# Loop by loop on a helical target: a VH/VL design exercise

The target is the HAMP domain-containing protein from Simiduia.

Target sequence: MTHICISDAIEILEELVACLDDAYWEAGTIEDKDRFYNLIYAINRELSELSKLSVQDHNLAYERISLEFTQAKDRLNALKNSVDTQVLRSRTAQHLADCLVSMQQMLG

Starting design, VH and VL: VH: QVQLVESGGGLVKPGGSLRLSCAASGFTFSKYRMTWIRQAPGQGLEWVSYIERRSDDAYYADSVKGRFTISRDNAKNSLFLQMNSLRVEDTAVYYCARIQLLGALDVWGQGTTVTVSS VL: DIQMTQSPSSLSASVGDRVTITCRASQSVGYSLNWYQQKPGKAPKLLIYAIDNLQSGVPSRFSGSGSGTDFTLTISSLQPEDFATYYCQQFDGDFRWTFGQGTRLEIK

The predicted pose of the binder on its target:
């Protein structure tokens, strides 16, 4: 497993939410907007659980807490393979792809 | 503390110009899209203009397009609205606001008043 | 352009009442439907984002619901500080923010 601490995980997840929000704005279909929103929701559930932890615990190793984020892993992995077809701008697609790689490395 | 502070409002005659400023603090300004919202006396909220994070894309309501220019200076944490060819119907309190997830406006300034009158 | 129509335009209620304010869009708006509170002489304050997500620091007596074109803001037990004007707002794919006309809530 990785040596990512809770503070590192928060940064990666916050950046991934921002990338997914950009993708939501640019999605060409209601189905893709719905997909991006549901992923944002799942990640925000995890961020909410992490925010309940004491700041002193932020040096501890990160482990997934929420069911919603754990269940979203396969959808996030699948998204990496199709991101170019779901958003209008190649810059947005590339940034989201990079954020997904960072998240995958964090989860091991 | 996250804060937005508008300035530059005042009284101006029709056809005149004004430049509004919005100073941001307490967050990484360059990571957020920003917007101007206005409210005429006794009226509801009206979107005016929005700018992307890197100042290369700006969008305008039809009522102000061609007359107003939104801009930002990320090094100075500042948002601007240049208002030209002002009309009486531009009279309003002007708010700057931070755009968050799904177009929600999560931080607002206190507003600055623009009065366009003969 | 999407038009947002709020109902009612104004209402009077007593402390402790359950209050419901509705917002109807002229066409489906997805998840980008947000609610704001504005007190006289003050800037609006975000209450609820993306239909039903409570903004940090907002009391749990506020809730949102709805889908498609019909959305509701509910205050479960009205407090003296809740007397204000409430706005719904959406963001459409043309990069436009559209607000409802507002609902003024007064103390009876």
């Amino acid at each position: 497993m990785t040596h990512i601490c809770i503070s590192d995980a928060i940064e990666i997840l916050e950046e991934l939410v921002a990338c997914l929000d950009d993708a939501y704005w640019e999605a060409g279909t209601i189905e893709d907007k719905d997909r991006f929103y549901n992923l944002i929701y799942a990640i925000n559930r995890e961020l909410s659980e992490l925010s309940k932890l004491s700041v002193q615990d932020h040096n501890l190793a990160y482990e997934r807490i929420s069911l919603e984020f754990t269940q979203a892993k396969d959808r996030l992995n699948a998204l990496k393979n199709s991101v170019d077809t779901q958003v209008l701008r190649s810059r947005t697609a590339q940034h989201l792809a990079d954020c997904l790689v960072s998240m995958q490395q964090m989860l091991g | 503390q996250v804060q937005l502070v508008e300035s530059g409002g005042g009284l101006v005659k029709p056809g005149g110009s004004l430049r509004l400023s919005c100073a941001a603090s307490g967050f990484t300004f360059s990571k957020y899209r920003m917007t101007w919202i206005r409210q005429a006396p006794g009226q509801g909220l009206e979107w005016v203009s929005y700018i992307e994070r890197r100042s290369d894309d700006a969008y305008y309501a039809d009522s102000v397009k061609g007359r107003f220019t939104i801009s930002r200076d990320n090094a100075k944490n500042s948002l601007f609205l240049q208002m030209n060819s002002l009309r009486v119907e531009d009279t309003a309190v002007y708010y700057c606001a931070r755009i968050q997830l799904l177009g929600a406006l999560d931080v607002w300034g206190q507003g600055t008043t623009v009065t366009v009158s003969s | 352009d999407i038009q947002m129509t709020q109902s009612p335009s104004s209402l009077s209620a007593s402390v402790g009442d359950r209050v419901t304010i509705t917002c109807r869009a002229s066409q489906s708006v997805g998840y980008s439907l947000n609610w704001y509170q504005q007190k006289p002489g003050k800037a609006p304050k975000l209450l609820i984002y993306a239909i039903d997500n409570l903004q940090s620091g907002v009391p749990s007596r506020f809730s949102g619901s709805g889908s498609g074109t019909d959305f509701t803001l509910t205050i479960s037990s009205l407090q003296p500080e809740d007397f204000a004007t409430y706005y719904c707002q959406q963001f459409d794919g043309d990069f436009r923010w559209t607000f409802g006309q507002g609902t003024r809530l007064e103390i009876k």

Every structure and every binding result here is a computational prediction, not a laboratory measurement.

## CDR-L2

Problem: Trial 1 takes the starting design as the parent sequence and makes one mutation, VL Ala50Trp in CDR-L2 (numbering is sequential along each chain). What does a large aromatic side chain do where a methyl group was?

Solution: The mutant ranks better and becomes the parent sequence. Ala50 touches only target Tyr37, whereas Trp50 covers Tyr37, Ile40 and Asn44. The wider contact probably outweighs the loss of packing on target Trp25 by VH Ile99 and VL Trp97.

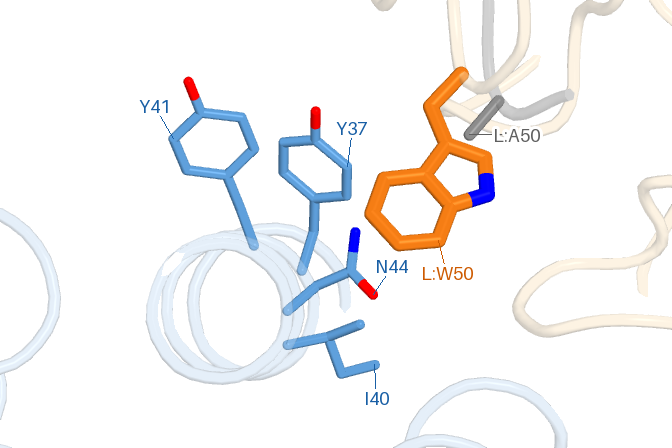
Close-up of VL Ala50Trp with target Tyr37, Ile40, Tyr41 and Asn44; the old side chain is gray, the new one orange and the target residues blue. Dashes in these pictures mark polar contacts in a single prediction; the text follows the consensus of the predictions, so the two can differ.

## CDR-H1 and CDR-L1

Problem: Trial 2 pairs VH Arg33Gly in CDR-H1 with VL Tyr31Trp in CDR-L1. One mutation removes a charged side chain; the other exchanges one aromatic for another. How does the pair fare?

Solution: Predicted binding is unchanged, so the parent sequence stays. Arg33 forms salt bridges with target Asp21 and Asp22, and Gly33 has no steady contact. Trp31 keeps the backbone hydrogen bond to target Tyr24, the hydrogen bond to Asp34 and the packing on Tyr37. New salt bridges from VH Arg53 to target Glu15 and from VH Asp57 to target Arg91 may offset the lost charge pairs.

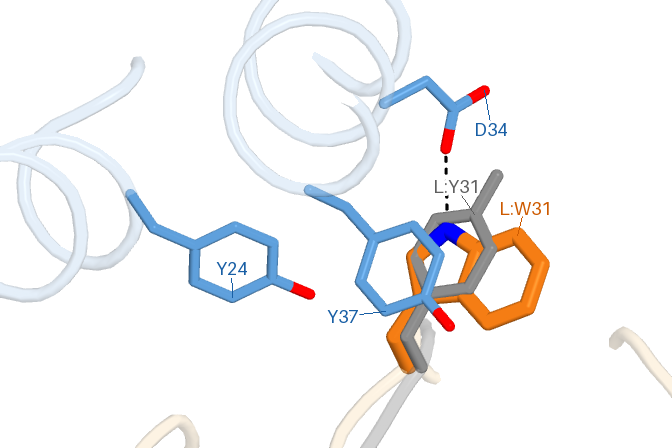
Close-up of VL Tyr31Trp with target Tyr24, Asp34 and Tyr37.

## CDR-H3 with CDR-L2 and CDR-L3

Problem: Trial 3 makes four mutations: VH Leu101His and Leu102Tyr in CDR-H3, VL Trp50Gln in CDR-L2 and VL Phe91Leu in CDR-L3. Can these loops take such a broad change?

Solution: The quadruple mutant is much less likely to bind, by the model, and the parent sequence is kept. In the parent, Leu101 packs on target Val17 and Asp21, Leu102 on Tyr24 and Tyr37, Trp50 on Tyr37, Ile40 and Asn44, and Phe91 on Trp25. The mutant has no reliably predicted placement on the target, so its new contacts can't be read. Giving up greasy and aromatic surface at several positions at once may be the cause, but no single mutation can be blamed.

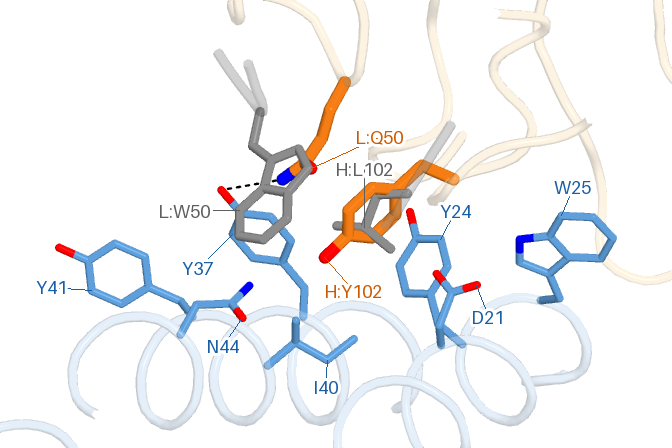
Close-up of VH Leu102Tyr and VL Trp50Gln with target Asp21, Tyr24, Trp25, Tyr37, Ile40, Tyr41 and Asn44.

Problem: Trial 4 also makes four mutations: VH Leu102Gly in CDR-H3, VL Trp50Ala in CDR-L2, and VL Gly93Ala and Phe95Asn in CDR-L3. What happens when two large side chains shrink and a polar one enters CDR-L3?

Solution: The mutant comes out ahead in the prediction and becomes the parent sequence. The binder also settles differently on the target. Gly102 gives up most of Leu102's contact with target Tyr24 and Tyr37, and Ala50 keeps only Tyr37. In exchange, Ala93 packs on target Thr29 and Ile30, while the Asn95 side chain hydrogen-bonds to the backbone of Trp25 and to Lys33 and still packs on Trp25. VH Leu101 moves from Val17 and Asp21 to Tyr37 and Ile40. The polar contacts of Asn95 plausibly help, but the four mutations and the shift can't be separated.

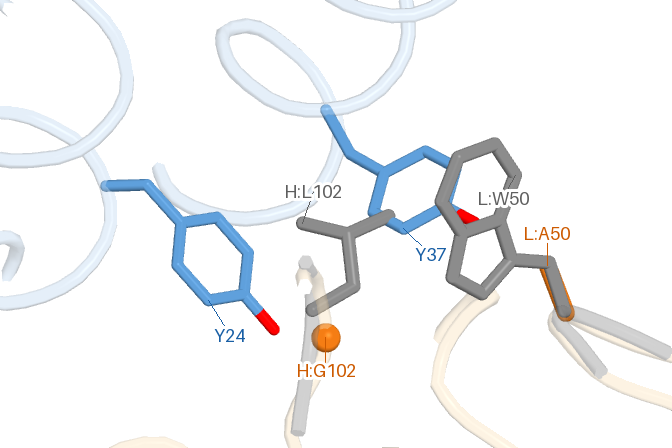
Close-up of VH Leu102Gly and VL Trp50Ala with target Tyr24 and Tyr37, the old binder laid onto the new pose.

## CDR-H2 and CDR-L3

Problem: Trial 5 makes VH Arg53Lys in CDR-H2, exchanging one positive side chain for another. Does the type of positive charge matter?

Solution: The mutation is predicted to be harmless, and the parent sequence stays. Arg53 forms a salt bridge with target Asp22, and so does Lys53. Keeping the charge likely explains the even result.

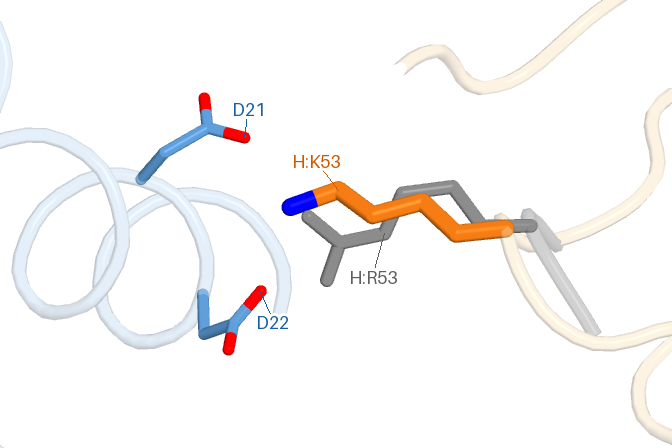
Close-up of VH Arg53Lys with target Asp21 and Asp22.

Problem: Trial 6 makes VL Phe91Tyr in CDR-L3, which adds one hydroxyl group to an aromatic ring. How much can that matter?

Solution: The mutant ranks far worse, and the parent sequence stays. Phe91 packs on target Tyr24 and Trp25; Tyr91 keeps only Trp25, and neighboring VL Asn95 loses its packing on Trp25. VH Leu101 gains contact with Tyr24. A likely reason is that the polar hydroxyl is poorly suited to a place filled by a purely nonpolar ring.

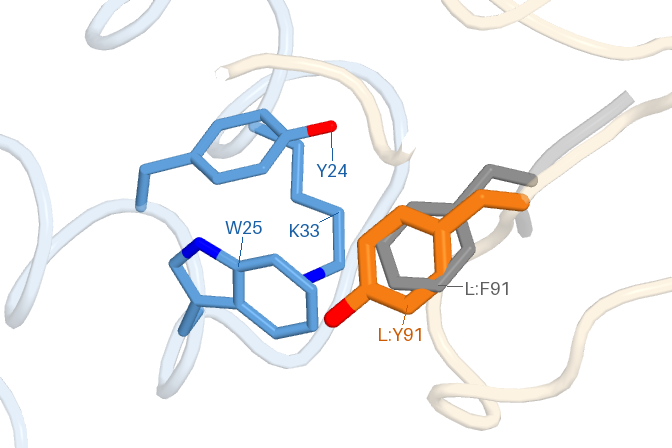
Close-up of VL Phe91Tyr with target Tyr24, Trp25 and Lys33.

Problem: Trial 7 returns to CDR-H2 with VH Arg53Gln, which keeps a polar side chain but removes its charge. What follows?

Solution: Predicted binding is again unchanged, and the parent sequence is retained. The salt bridge to target Asp22 disappears, and Gln53 only grazes Asp21. This suggests that the charge at position 53 contributes little to the prediction.

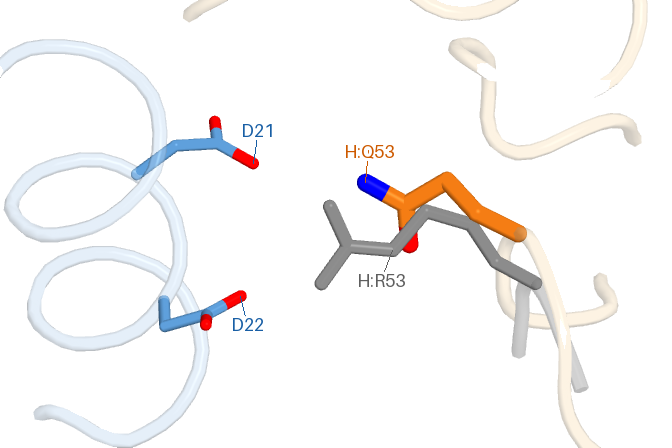
Close-up of VH Arg53Gln with target Asp21 and Asp22.

## Both chains around Trp25 and Tyr37

Problem: Trial 8 combines VH Arg33His in CDR-H1, VH Leu101Tyr in CDR-H3, VL Ser32Arg in CDR-L1 and VL Phe91Glu in CDR-L3. How does this mix of new charge and polarity perform?

Solution: It comes out far behind in the prediction, so the parent sequence stays. There are gains: Tyr101 keeps target Tyr37 and Ile40 and adds Asn44, Arg32 forms a salt bridge with Asp34, and Glu91 forms one with Lys33. But His33 replaces two salt bridges with a hydrogen bond to Asp21, Glu91 no longer packs on Trp25, and VL Tyr31 loses its backbone hydrogen bond to Asp34. Putting a charge where Phe91 met Trp25 may be costly, though the mutations aren't tested separately.

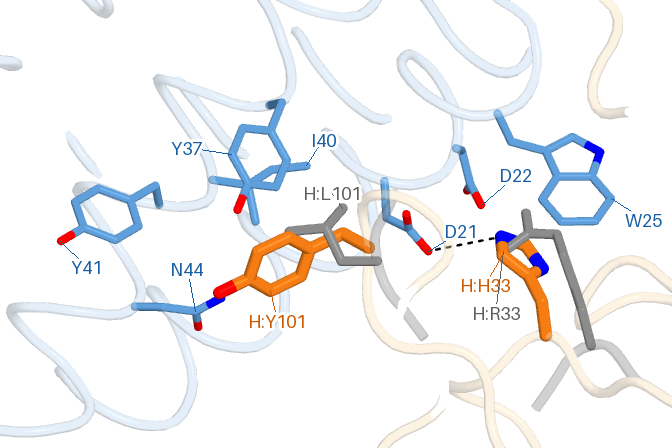
Close-up of VH Leu101Tyr and Arg33His with target Asp21, Asp22, Trp25, Tyr37, Ile40, Tyr41 and Asn44.

Problem: Trial 9 makes VH Arg33Ala in CDR-H1 on its own. What does the arginine side chain contribute?

Solution: The mutant is less likely to bind, by the model, and the parent sequence is kept. Arg33 forms salt bridges with target Asp21 and Asp22 and packs on Trp25; Ala33 hardly reaches Trp25. A new salt bridge between VH Asp57 and target Arg89 doesn't make up the difference. Alanine is short and uncharged, which probably accounts for the drop.

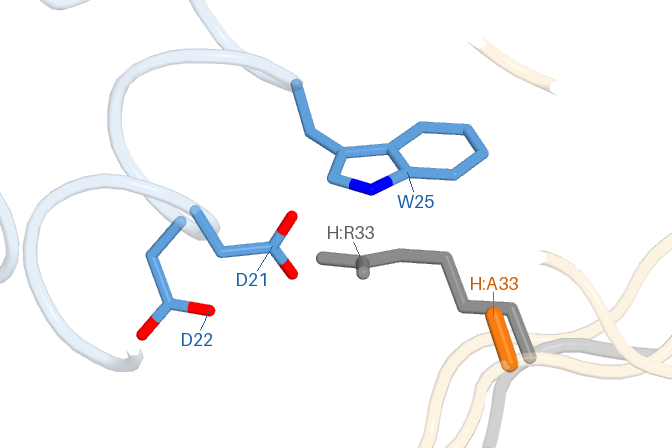
Close-up of VH Arg33Ala with target Asp21, Asp22 and Trp25.

Problem: Trial 10 joins VH Leu101Val in CDR-H3, VL Asn53Lys in CDR-L2, and VL Ala93Tyr and Asn95Trp in CDR-L3. What is the effect of trimming one side chain and enlarging three?

Solution: The combination is predicted to be very harmful, and the parent sequence stays. Val101 still packs on target Tyr37 and Ile40 and adds Asp21, and Lys53 packs on Tyr41. In CDR-L3, Tyr93 leaves Thr29 and Ile30 for Lys33, while Trp95 keeps its packing on Trp25 but loses the hydrogen bonds to Trp25's backbone and to Lys33. Those lost polar contacts may be part of the reason; the trial can't isolate them.

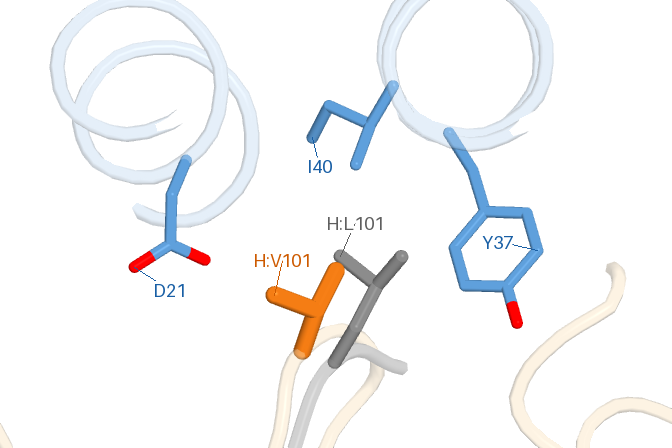
Close-up of VH Leu101Val with target Asp21, Tyr37 and Ile40.

Problem: Trial 11 pairs VL Ser32Tyr in CDR-L1 with VL Asp92Glu in CDR-L3. Both side chains grow, and the second keeps its negative charge. Is there room for them?

Solution: The pair ranks far worse, leaving the parent sequence in place. Ser32 hydrogen-bonds to target Tyr24; Tyr32 packs on Tyr24 and Tyr37 instead. Glu92 gains contact with Tyr24 and Lys33 but sits close to Asp34, and VL Tyr31 loses its backbone hydrogen bond to Asp34. Repulsion between the two negative charges is one possible reason, with the two mutations still entangled.

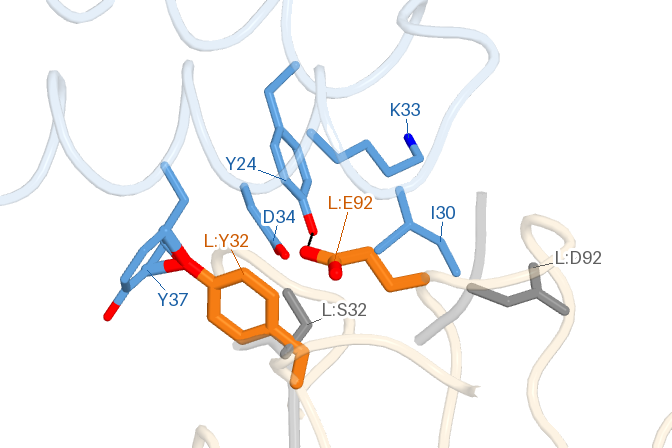
Close-up of VL Ser32Tyr and Asp92Glu with target Tyr24, Ile30, Lys33, Asp34 and Tyr37.

## CDR-H3, CDR-H2 and CDR-L1

Problem: Trial 12 combines VH Leu101Trp in CDR-H3 with VL Gly30Arg in CDR-L1. Do a large aromatic and a new positive charge pay off?

Solution: Predicted binding is reduced, and the parent sequence stays. On paper the contacts grow: Trp101 adds target Val17, Asp21 and Asn44 to Tyr37 and Ile40, and Arg30 forms a salt bridge with Asp34. Meanwhile VL Tyr31 loses its backbone hydrogen bond to Asp34, and VL Ala93 loses Thr29. The contacts don't clearly explain the result.

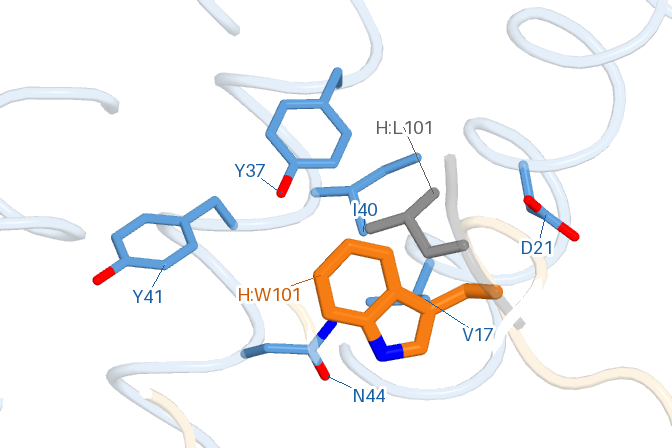
Close-up of VH Leu101Trp with target Val17, Asp21, Tyr37, Ile40, Tyr41 and Asn44.

Problem: Trial 13 pairs VH Glu52Gly in CDR-H2 with VL Tyr31Phe in CDR-L1. What is lost along with a charged side chain and a hydroxyl group?

Solution: Nothing measurable in the prediction: the pair ranks level with the parent sequence, which stays. Glu52 barely meets target Trp25, and Gly52 has no steady contact. Phe31 keeps the backbone hydrogen bond to Asp34 and the packing on Asp34 and Asn38, so the hydroxyl of Tyr31 is probably dispensable.

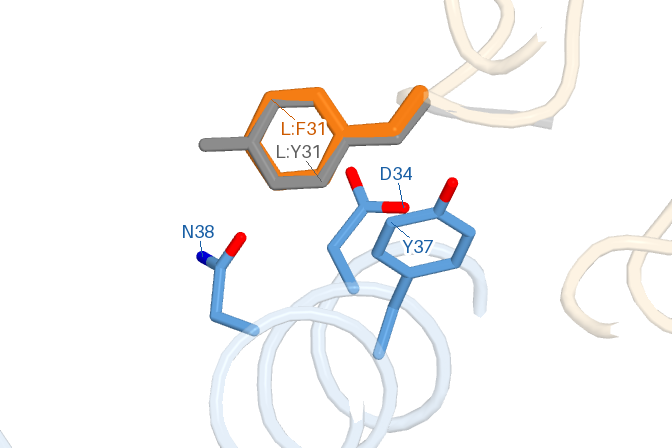
Close-up of VL Tyr31Phe with target Asp34, Tyr37 and Asn38.

Problem: Trial 14 keeps the VL Tyr31Phe mutation but pairs it with VH Arg53Tyr in CDR-H2. Can an uncharged aromatic stand in for arginine?

Solution: The pair is predicted to be harmless, with no change of parent sequence. Tyr53 replaces the salt bridge to target Asp22 with a hydrogen bond, and Phe31 again keeps the contacts of Tyr31. Tyrosine's polar hydroxyl may be enough to satisfy this position.

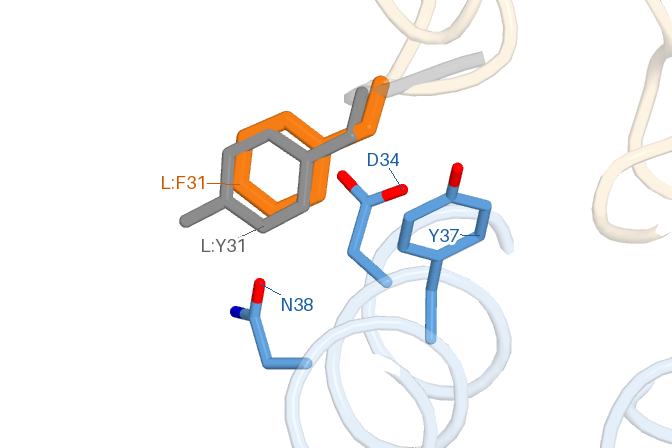
Close-up of VL Tyr31Phe with target Asp34, Tyr37 and Asn38.

Problem: Trial 15 makes VH Gly102Ala in CDR-H3, adding a single methyl group. Does it register?

Solution: Binding is predicted to stay about the same, and so does the parent sequence. Ala102 packs on target Tyr37, which Gly102 only brushes, but neighboring VH Leu101 loses its own contact there. The gain and loss plausibly cancel.

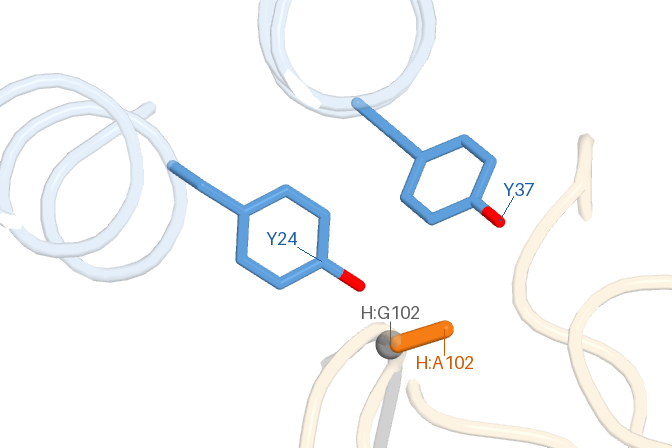
Close-up of VH Gly102Ala with target Tyr24 and Tyr37.

Problem: Trial 16 pairs VH Leu101Tyr in CDR-H3 with VL Tyr31Leu in CDR-L1, so that one position gains an aromatic ring and the other gives one up. Where does that leave the design?

Solution: The double mutant ranks better and becomes the parent sequence. Tyr101 keeps target Tyr37 and Ile40 and adds Val17 and Asp21. Leu31 keeps the backbone hydrogen bond to Asp34 and trades Asn38 for Tyr37. The broader reach of Tyr101 may help, but the pair shares the credit.

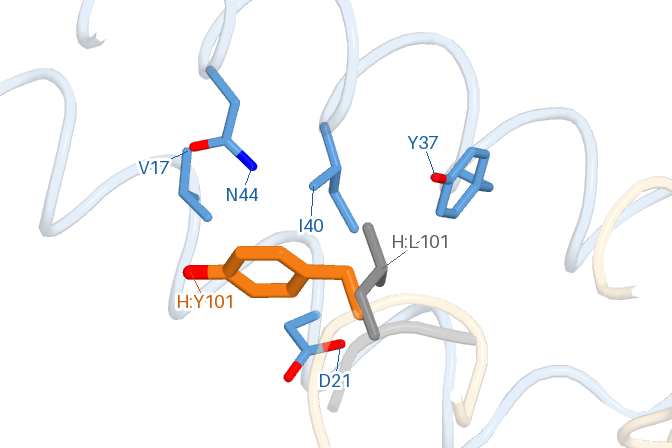
Close-up of VH Leu101Tyr with target Val17, Asp21, Tyr37, Ile40 and Asn44.

## The final VH/VL interface

The last parent sequence is the overall best, and it ranks far better than the starting design. It carries VH Leu101Tyr and Leu102Gly with VL Tyr31Leu, Gly93Ala and Phe95Asn; VL position 50 is alanine again.

Final design, VH and VL: VH: QVQLVESGGGLVKPGGSLRLSCAASGFTFSKYRMTWIRQAPGQGLEWVSYIERRSDDAYYADSVKGRFTISRDNAKNSLFLQMNSLRVEDTAVYYCARIQYGGALDVWGQGTTVTVSS VL: DIQMTQSPSSLSASVGDRVTITCRASQSVGLSLNWYQQKPGKAPKLLIYAIDNLQSGVPSRFSGSGSGTDFTLTISSLQPEDFATYYCQQFDADNRWTFGQGTRLEIK

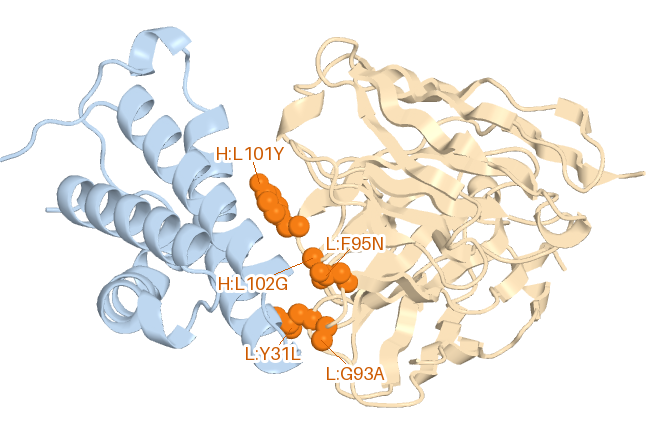
The whole final complex, with the target pale blue, the binder pale orange and the side chains that differ from the start shown as orange spheres.

## What this target wants from a binder

The predictions favor a nonpolar aromatic at VL 91, against target Tyr24 and Trp25. Tyrosine alone is strongly unfavorable there, and leucine and glutamate appear only in failing groups.

They also favor arginine at VH 33, facing Asp21 and Asp22. Alanine alone ranks worse in the later pose, although glycine is tolerated in a pair before the pose shifts. VH 53 is forgiving: lysine and glutamine change nothing, nor does tyrosine in a pair.

At VH 101, tyrosine belongs to the final gain but also to a failing group, so its value depends on its partners. At VH 102, glycine arrives with an improvement and alanine is equally acceptable.

In VL, asparagine at 95 and alanine at 93 arrive together in an improving group, and larger replacements fail together. Position 31 accepts several side chains, perhaps because its backbone makes the lasting hydrogen bond. Serine at 32 looks worth keeping, since arginine and tyrosine both appear in failing combinations. Position 50 depends on the pose: tryptophan helps the starting design, yet alanine serves the final one.

What to avoid, with the doubt that grouped mutations leave, is polarity or charge at VL 91, added bulk at VL 32, 93 and 95, and negative charge brought close to Asp34. Extra contacts alone are no guarantee of a better prediction.